The binder covers an exposed β-strand on the archaeal DNA-directed RNA polymerase subunit Rpo11, together with the loops at its ends and part of a neighboring helix. It is a 92-residue minibinder whose second strand pairs with the target strand through backbone hydrogen bonds. All structures and binding effects here are computed, not measured.

Target sequence: MDGINVIKNESKELILEFEDGDTTIPDMIAAELSGNDDVVFTGVTKDHPETGKPQLIIKTNKKKAAETLEKALEALDEKIAEIKKGINAKQ

Starting binder sequence: GLVPVNLYFKSENGFYEARVYSKKDVFEAMRRAKTLEELLRVLEENGFEVELDVDPNAPSTLSLEVDEDGEAYLYVEADSRRKLPPRRRKSQ

Predicted complex (target, then binder):
């Protein structure tokens, strides 16, 4: 589903808007990014509580913001896979 | 790594929330802000644009809370008892 809009796409700054009003996914991504030493600022905003779409902001120092996001998404996929593995092992 | 802070802005005109991760000096600047205008200036200087339907010069109350996990929460409530240029609603 194409539920993400690109608001800004510069080499060191990426801003994505999520069509879904729930902030869970963008918050998870920002948390993953916060551990990356090349990320100088990241965050999630929602500027209209009832109707606003959350925006994920990523600013990096040296590496491309889009590449940095891709790495964060890969790391999250690995964490999800570990959860599934742990659940199956208990059955 | 970056320091997380949860920002909650409330007024009669609406509510705005953000969870931001920033360098320690930016976090300390946000924590020291005494007014909505000061807080918004710190955020904008660091590339985070906040669009609120409220006068940034409106009198405001800022409070900082830290939960059991060490998470910082900065609550900003704009005082709507004075006249504001944007949409104002009746108070009790």
């Amino acid at each position: 589903m194409d539920g993400i809009n690109v608001i800004k796409n510069e080499s060191k700054e990426l801003i994505l808007e999520f069509e879904d009003g729930d902030t869970t996914i963008p918050d998870m991504i920002a948390a993953e990014l916060s551990g990356n030493d090349d990320v100088v600022f990241t965050g999630v905003t929602k500027d209209h509580p009832e109707t606003g779409k959350p925006q994920l902001i990523i600013k990096t120092n040296k590496k491309k913001a889009a590449e940095t996001l891709e790495k964060a998404l890969e790391a999250l996929d690995e964490k999800i896979a570990e959860i599934k593995k742990g659940i199956n092992a208990k059955q | 790594g970056l320091v997380p802070v949860n920002l909650y802005f409330k007024s009669e005109n609406g509510f705005y929330e953000a969870r931001v991760y920033s360098k320690k000096d930016v976090f300390e600047a946000m924590r020291r802000a005494k007014t909505l205008e000061e807080l918004l200036r710190v955020l904008e200087e660091n590339g985070f644009e906040v669009e609120l339907d409220v006068d940034p010069n409106a009198p405001s109350t800022l409070s900082l809370e830290v939960d059991e996990d060490g998470e910082a929460y900065l609550y900003v409530e704009a005082d709507s008892r004075r006249k504001l240029p944007p949409r104002r609603r009746k108070s009790q």

Each variant is made from the best design so far, called the baseline, and compared with it. Changed positions always belong to the binder.

## Variant 1: position 48

The first change is F to V at position 48, a loop residue resting on target F41, T45 and I57. It is computed to be favorable and enters the baseline. V48 still touches target F41 and T45, and binder E45 gains a backbone hydrogen bond to target K59, although binder L2 loses its hydrogen bond to target S34 and its contact with F41. The smaller hydrophobic side chain may let the binder settle differently.

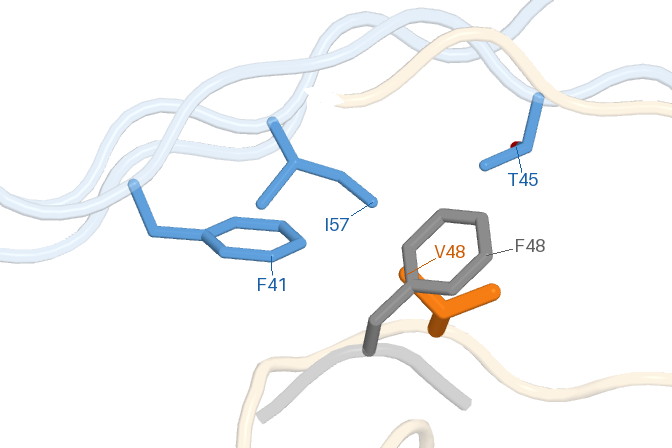
F to V at position 48 beside target F41, T45 and I57, with the old side chain gray, the new one orange and target residues blue. In every panel, a dashed line is a polar contact in that particular model; the text follows the consensus of the predictions, so the two can differ.

## Variant 2: positions 2 and 46

This variant combines L to S at position 2 with N to M at position 46. Binder L2 lies against target S34, V39 and V40, while helix residue N46 meets target F41. The pair is computed to be strongly unfavorable, and no reliable binding arrangement emerges. Losing leucine's hydrophobic contact is a plausible cause, but the two effects cannot be separated.

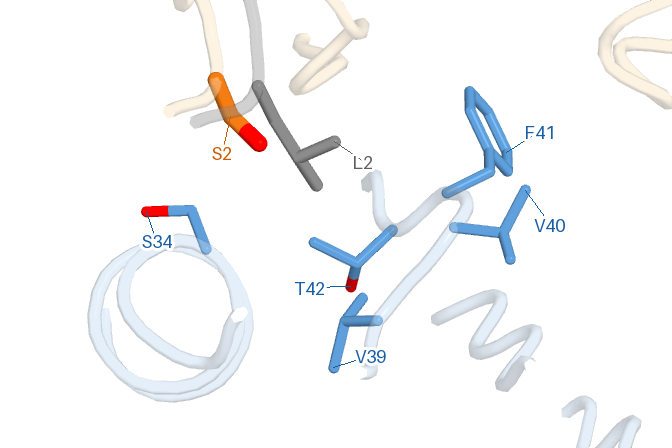
L to S at position 2, near target S34, V39 and V40.

## Variant 3: position 2

Here L to V at position 2 alone alters the loop contact with target S34, V39 and V40. The result is computed to be strongly unfavorable, leaving the binder's placement uncertain. Valine is hydrophobic too, so leucine's reach or shape probably matters.

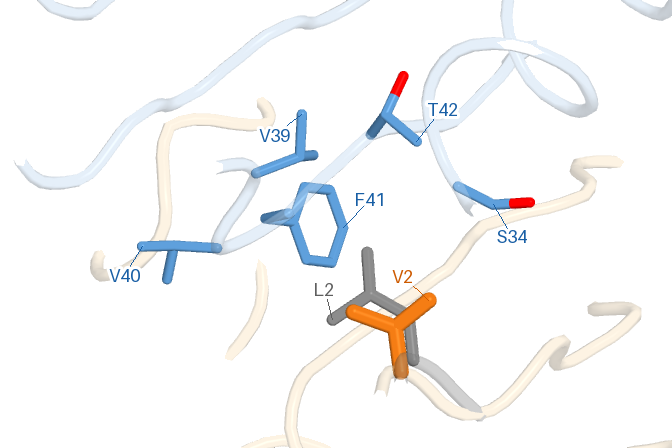
L to V at position 2, near target S34, V39 and V40.

## Variant 4: positions 19 and 21

Two strand residues change: R to Y at position 19 and Y to F at position 21. R19 pairs with the backbone of target V44, while Y21 pairs with target T42 and covers A30, A31 and S34. This combination is computed to be unfavorable. Both replacements keep those contacts, and only the contact of binder L2 with target V40 disappears, so the contacts explain little.

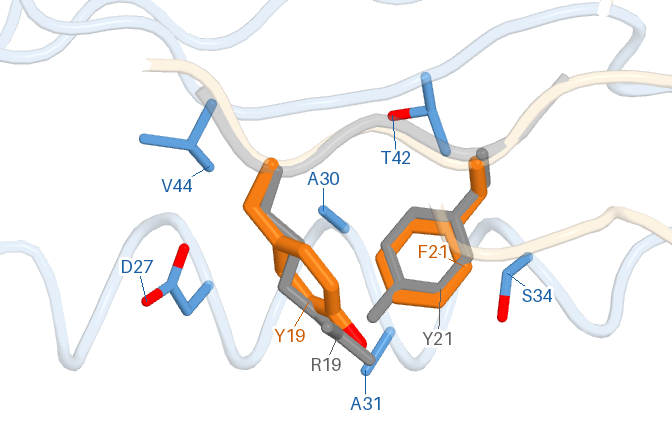
R to Y at position 19 and Y to F at position 21, with target A30, A31, S34, T42 and V44.

## Variant 5: position 2

Changing L to G at position 2 removes the side chain that meets target S34, V39 and V40. The removal is computed to be highly unfavorable and yields no dependable complex. Glycine presumably gives up the packing while also loosening the loop.

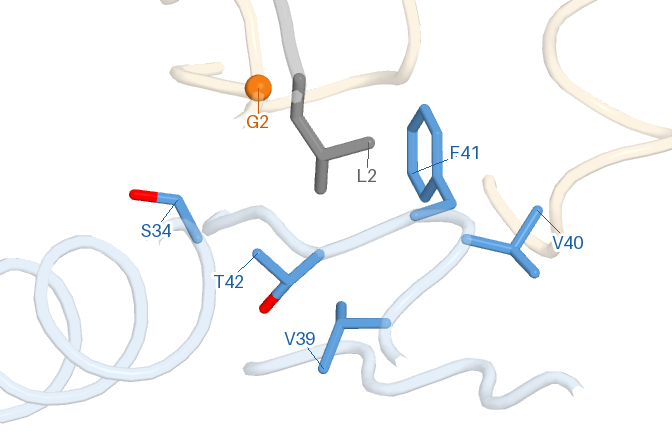
L to G at position 2, near target S34, V39 and V40.

## Variant 6: positions 15 and 21

Next come F to M at position 15 and Y to N at position 21. F15 touches target H48 and P49, and Y21 lies against the target helix. Together they are computed to be strongly unfavorable, with no well-defined bound structure. Asparagine lacks the broad ring that covers the helix's alanines, though methionine may contribute as well.

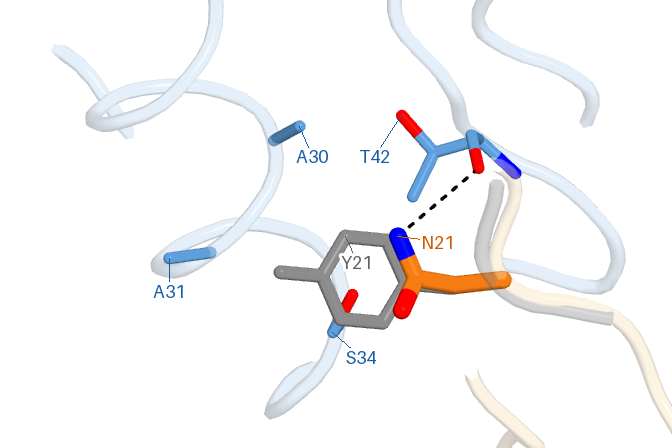
Y to N at position 21, facing target A30, A31, S34 and T42.

## Variant 7: position 23

The change K to R at position 23 affects a loop residue leaning on target V40. It is computed to be neutral, and the baseline keeps lysine. Arginine only grazes V40, and binder V48 loses contact with target T45. One long, flexible, positive side chain can apparently stand in for the other.

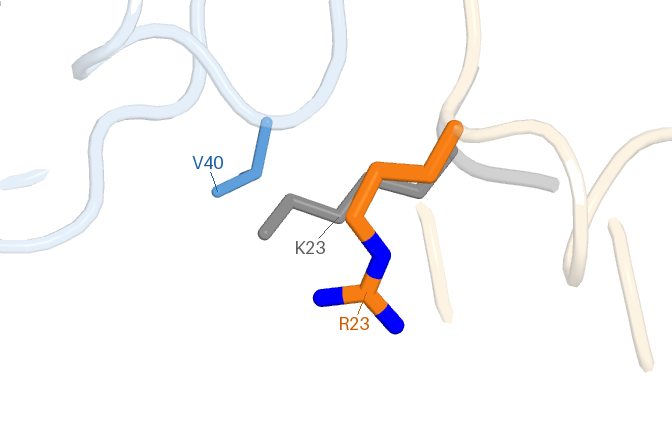
K to R at position 23, beside target V40.

## Variant 8: position 18

With A to G at position 18, the strand loses a methyl group that sits on target T45. The computed effect is negligible, so alanine stays. Glycine makes only faint contact with target V44 and T45, suggesting that the methyl contributes little.

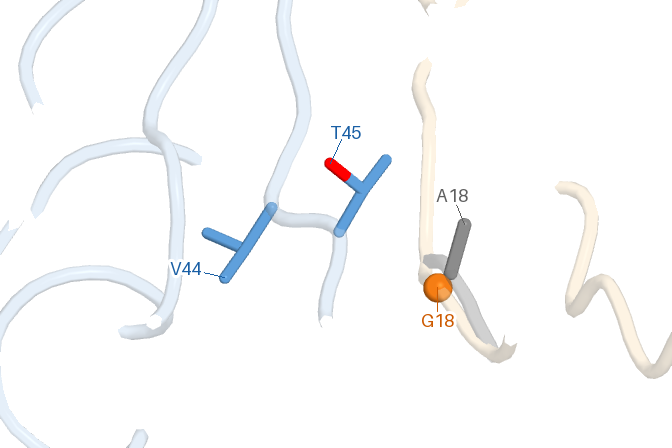
A to G at position 18, opposite target V44 and T45.

## Variant 9: positions 2 and 15

This variant pairs L to P at position 2 with F to R at position 15. L2 contacts target S34, V39 and V40, and F15 contacts target H48 and P49. The pair is computed to be neutral and is not retained.

P2 touches only S34, while R15 rests on P49 and forms a salt bridge with target E50. Binder E17 also reaches P49, and binder K23 gains hydrogen bonds to the backbone of target D37 and V40. These gains may offset the lost leucine packing, or rigid proline may itself suit the loop.

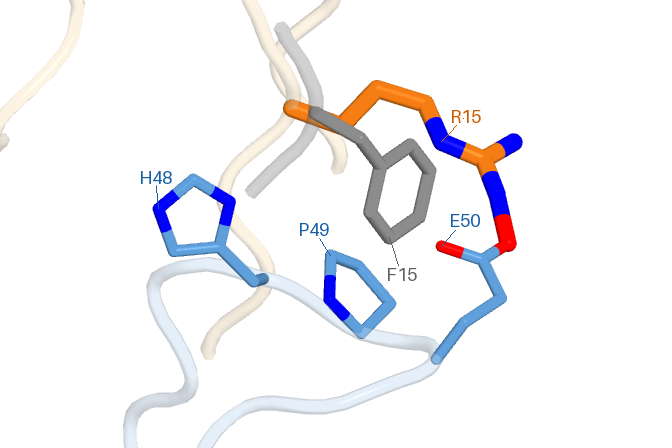
F to R at position 15, with target H48, P49 and E50.

## Variant 10: positions 15 and 17

The changes are F to S at position 15 and E to D at position 17. F15 lies on target H48 and P49, and E17 pairs with the backbone of target K46. The variant is computed to be favorable, and both changes join the baseline. D17 preserves the K46 pairing, while S15 adds a backbone hydrogen bond with H48. Removing the ring may let the strands pair further along, although neither change is tested alone.

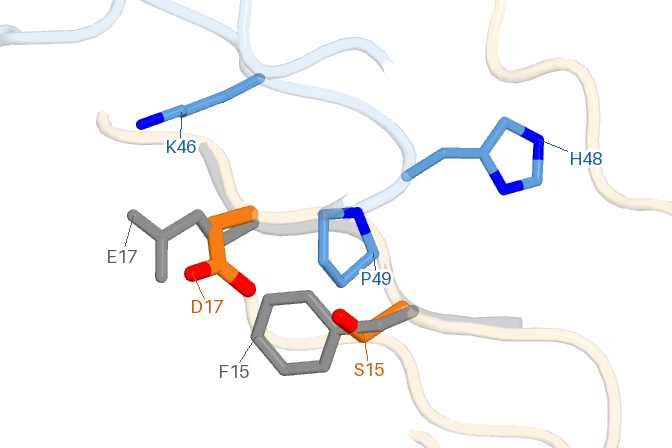
F to S at position 15 and E to D at position 17, with target K46, H48 and P49.

## Variant 11: positions 2 and 15

Now L to N at position 2 accompanies S to Y at position 15. L2 covers target S34, V39 and V40, and S15 bonds to the backbone of target H48. The outcome is computed to be strongly unfavorable, and the binder cannot be placed reliably. A polar amide probably suits the valines poorly, and tyrosine may disturb the strand pairing.

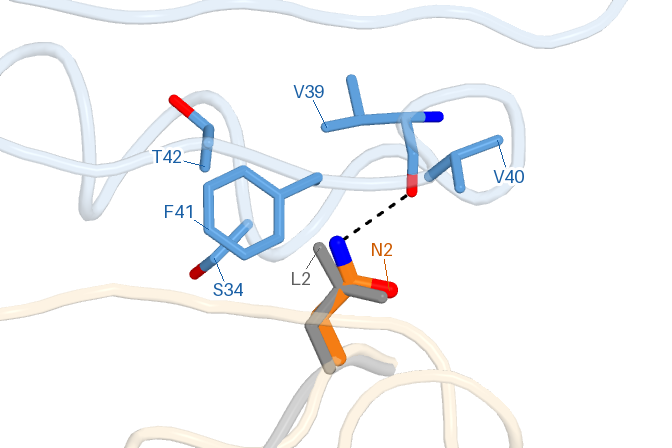
L to N at position 2, near target S34, V39 and V40.

## Variant 12: position 23

A single change, K to W at position 23, replaces the lysine against target V40. It is computed to be highly unfavorable, with no trustworthy bound arrangement. The rigid indole may not fit where a slender, flexible chain does.

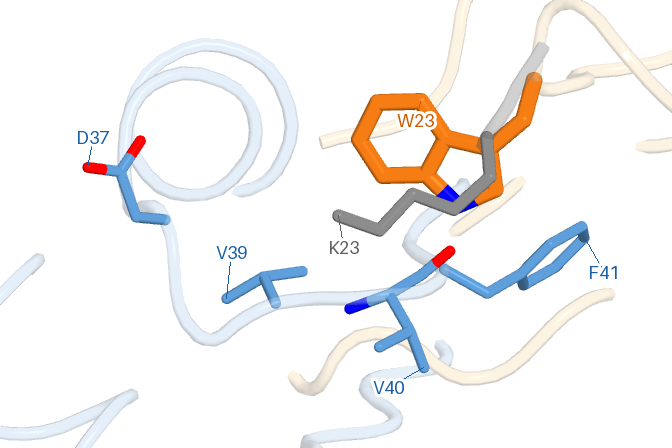
K to W at position 23, overlaid on the baseline's pose beside target D37, V39, V40 and F41.

## Variant 13: positions 13 and 23

Here N to D at position 13 comes with K to Q at position 23. N13 brushes target H48, and K23 rests on target V40. The combination is computed to be unfavorable. D13 has no persistent contact, yet Q23 keeps V40 and adds a backbone hydrogen bond to it, and binder V26 reaches target F41. These contacts do not explain the result; the added net negative charge might play a part.

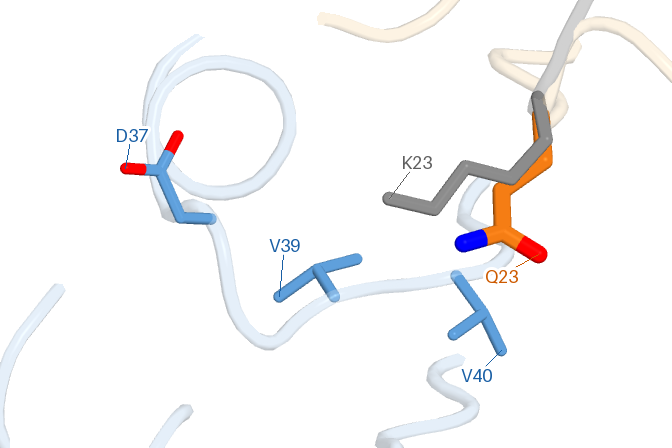
K to Q at position 23, with target D37, V39 and V40.

## Variant 14: positions 21 and 23

Two acids enter through Y to D at position 21 and K to E at position 23. Y21 spans target A30, A31, S34 and T42, and K23 meets target V40. The variant is computed to be strongly unfavorable and gives no convincing complex. Aspartate likely suits the alanine patch poorly, and glutamate may repel target D37.

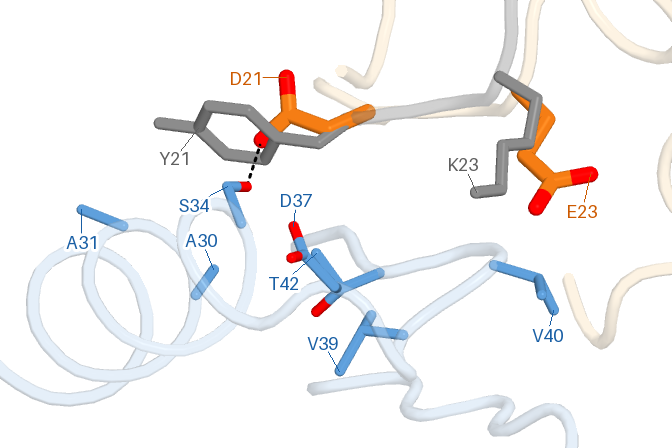
Y to D at position 21 and K to E at position 23, with target A30, A31, S34, D37 and V40.

## Variant 15: positions 19 and 20

This variant makes R to E at position 19 and V to I at position 20. R19 pairs with target V44, while V20 sits over target F41 and G43. The changes are computed to be highly unfavorable, leaving the binding geometry unresolved. Either the charge reversal or extra bulk between the strands could be responsible.

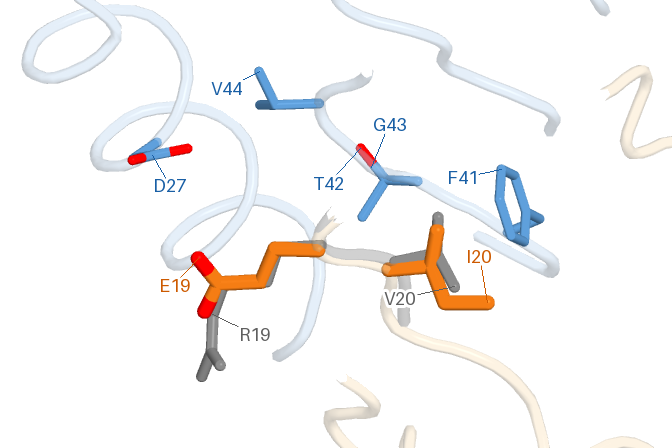
R to E at position 19 and V to I at position 20, with target D27, F41, G43 and V44.

## Variant 16: positions 16 and 46

The next pair is Y to R at position 16 and N to Y at position 46. Y16 hydrogen-bonds to target T45 and lies along T45, K46 and D47, whereas binder N46 touches target F41. Their joint effect is computed to be strongly unfavorable, with no reliable placement. Lost aromatic packing at 16 or crowding at 46 could account for it.

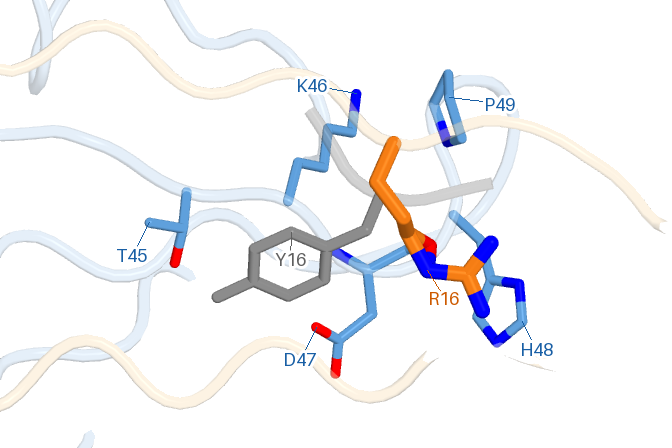
Y to R at position 16, along target T45, K46 and D47.

## Variant 17: positions 5 and 14

Both V to L at position 5 and G to D at position 14 alter strand residues with no lasting target contact. The pair is computed to be favorable and is carried forward. L5 still makes no steady contact, while D14 hydrogen-bonds to target H48 despite approaching the like-charged target D47. That bond may outweigh the repulsion, though L5 could help within the binder's fold.

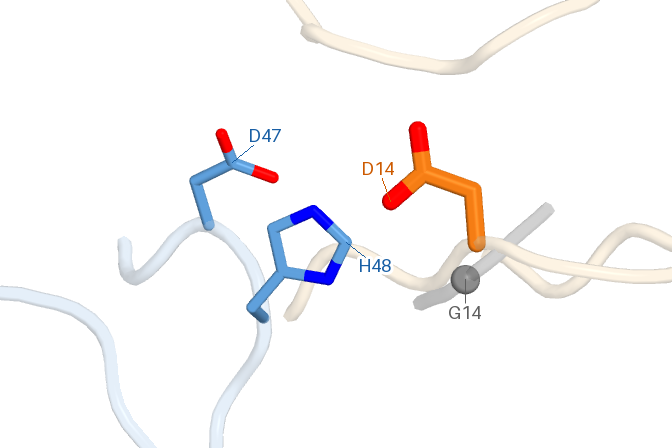
G to D at position 14, beside target D47 and H48.

## Variant 18: position 18

Changing A to Y at position 18 replaces the methyl on target T45 with an aromatic side chain. This is computed to be strongly unfavorable. Y18 still touches T45, but binder D14 and S15 both lose their hydrogen bonds to target H48. Since glycine is tolerated, the likely problem is bulk that pries the end of the strand away.

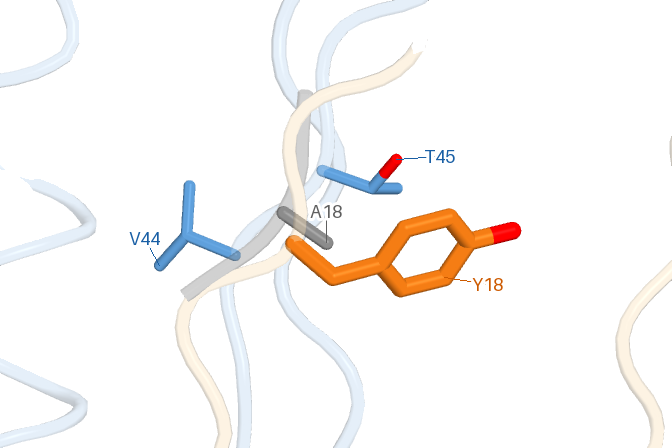
A to Y at position 18, opposite target V44 and T45.

## Variant 19: positions 15 and 23

Here S to Y at position 15 joins K to S at position 23. S15 pairs with target H48, and K23 leans on target V40. The result is computed to be highly unfavorable. Y15 reaches target P49, but both hydrogen bonds to H48 vanish, binder D17 loses P49, and S23 only skims V40. The ring may displace the strand end, with the shorter side chain at 23 possibly adding to the cost.

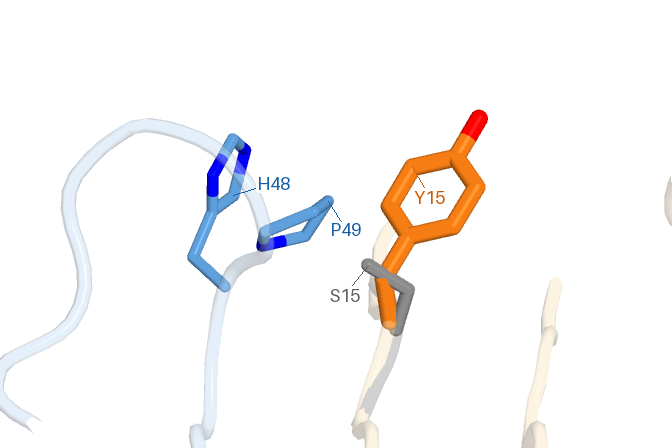
S to Y at position 15, with target H48 and P49.

## The resulting design

The best design is variant 17, which carries L5, D14, S15, D17 and V48. It is computed to be far more favorable than the start, with a confidently predicted interface.

Final binder sequence: GLVPLNLYFKSENDSYDARVYSKKDVFEAMRRAKTLEELLRVLEENGVEVELDVDPNAPSTLSLEVDEDGEAYLYVEADSRRKLPPRRRKSQ

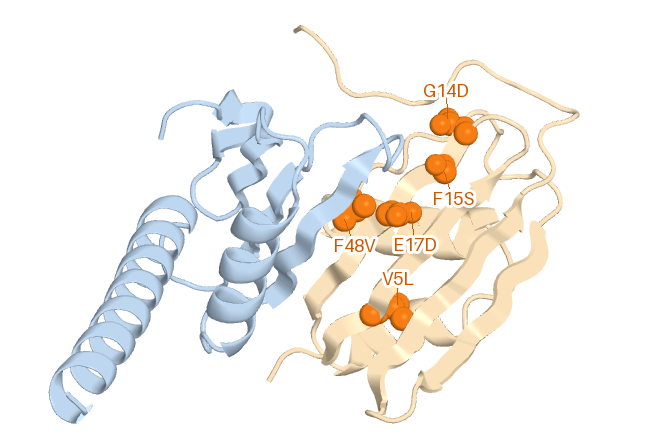
The final complex, with the target pale blue, the binder pale orange and side chains that differ from the start as orange spheres.

The predictions favor a binder strand whose positions 21, 19, 17 and 15 pair with the backbone of target T42, V44, K46 and H48. Near H48 they prefer a small serine at 15 alongside aspartate at 17, and a hydrogen-bond acceptor at 14, although each arrives with a second change. Position 18 is best kept small.

Around this strand, the modelled interface favors leucine at 2 against target V39 and V40, a ring at 21 against the target helix, and compact valine at 48 over target F41 and T45. Position 23 suits lysine or arginine. Binder Y16, R19, V20 and N46 are worth keeping, on evidence from paired changes only. The clearest things to avoid are valine or glycine at 2 and large rings at 18 or 23, while paired changes also argue against small polar residues at 2 and 21.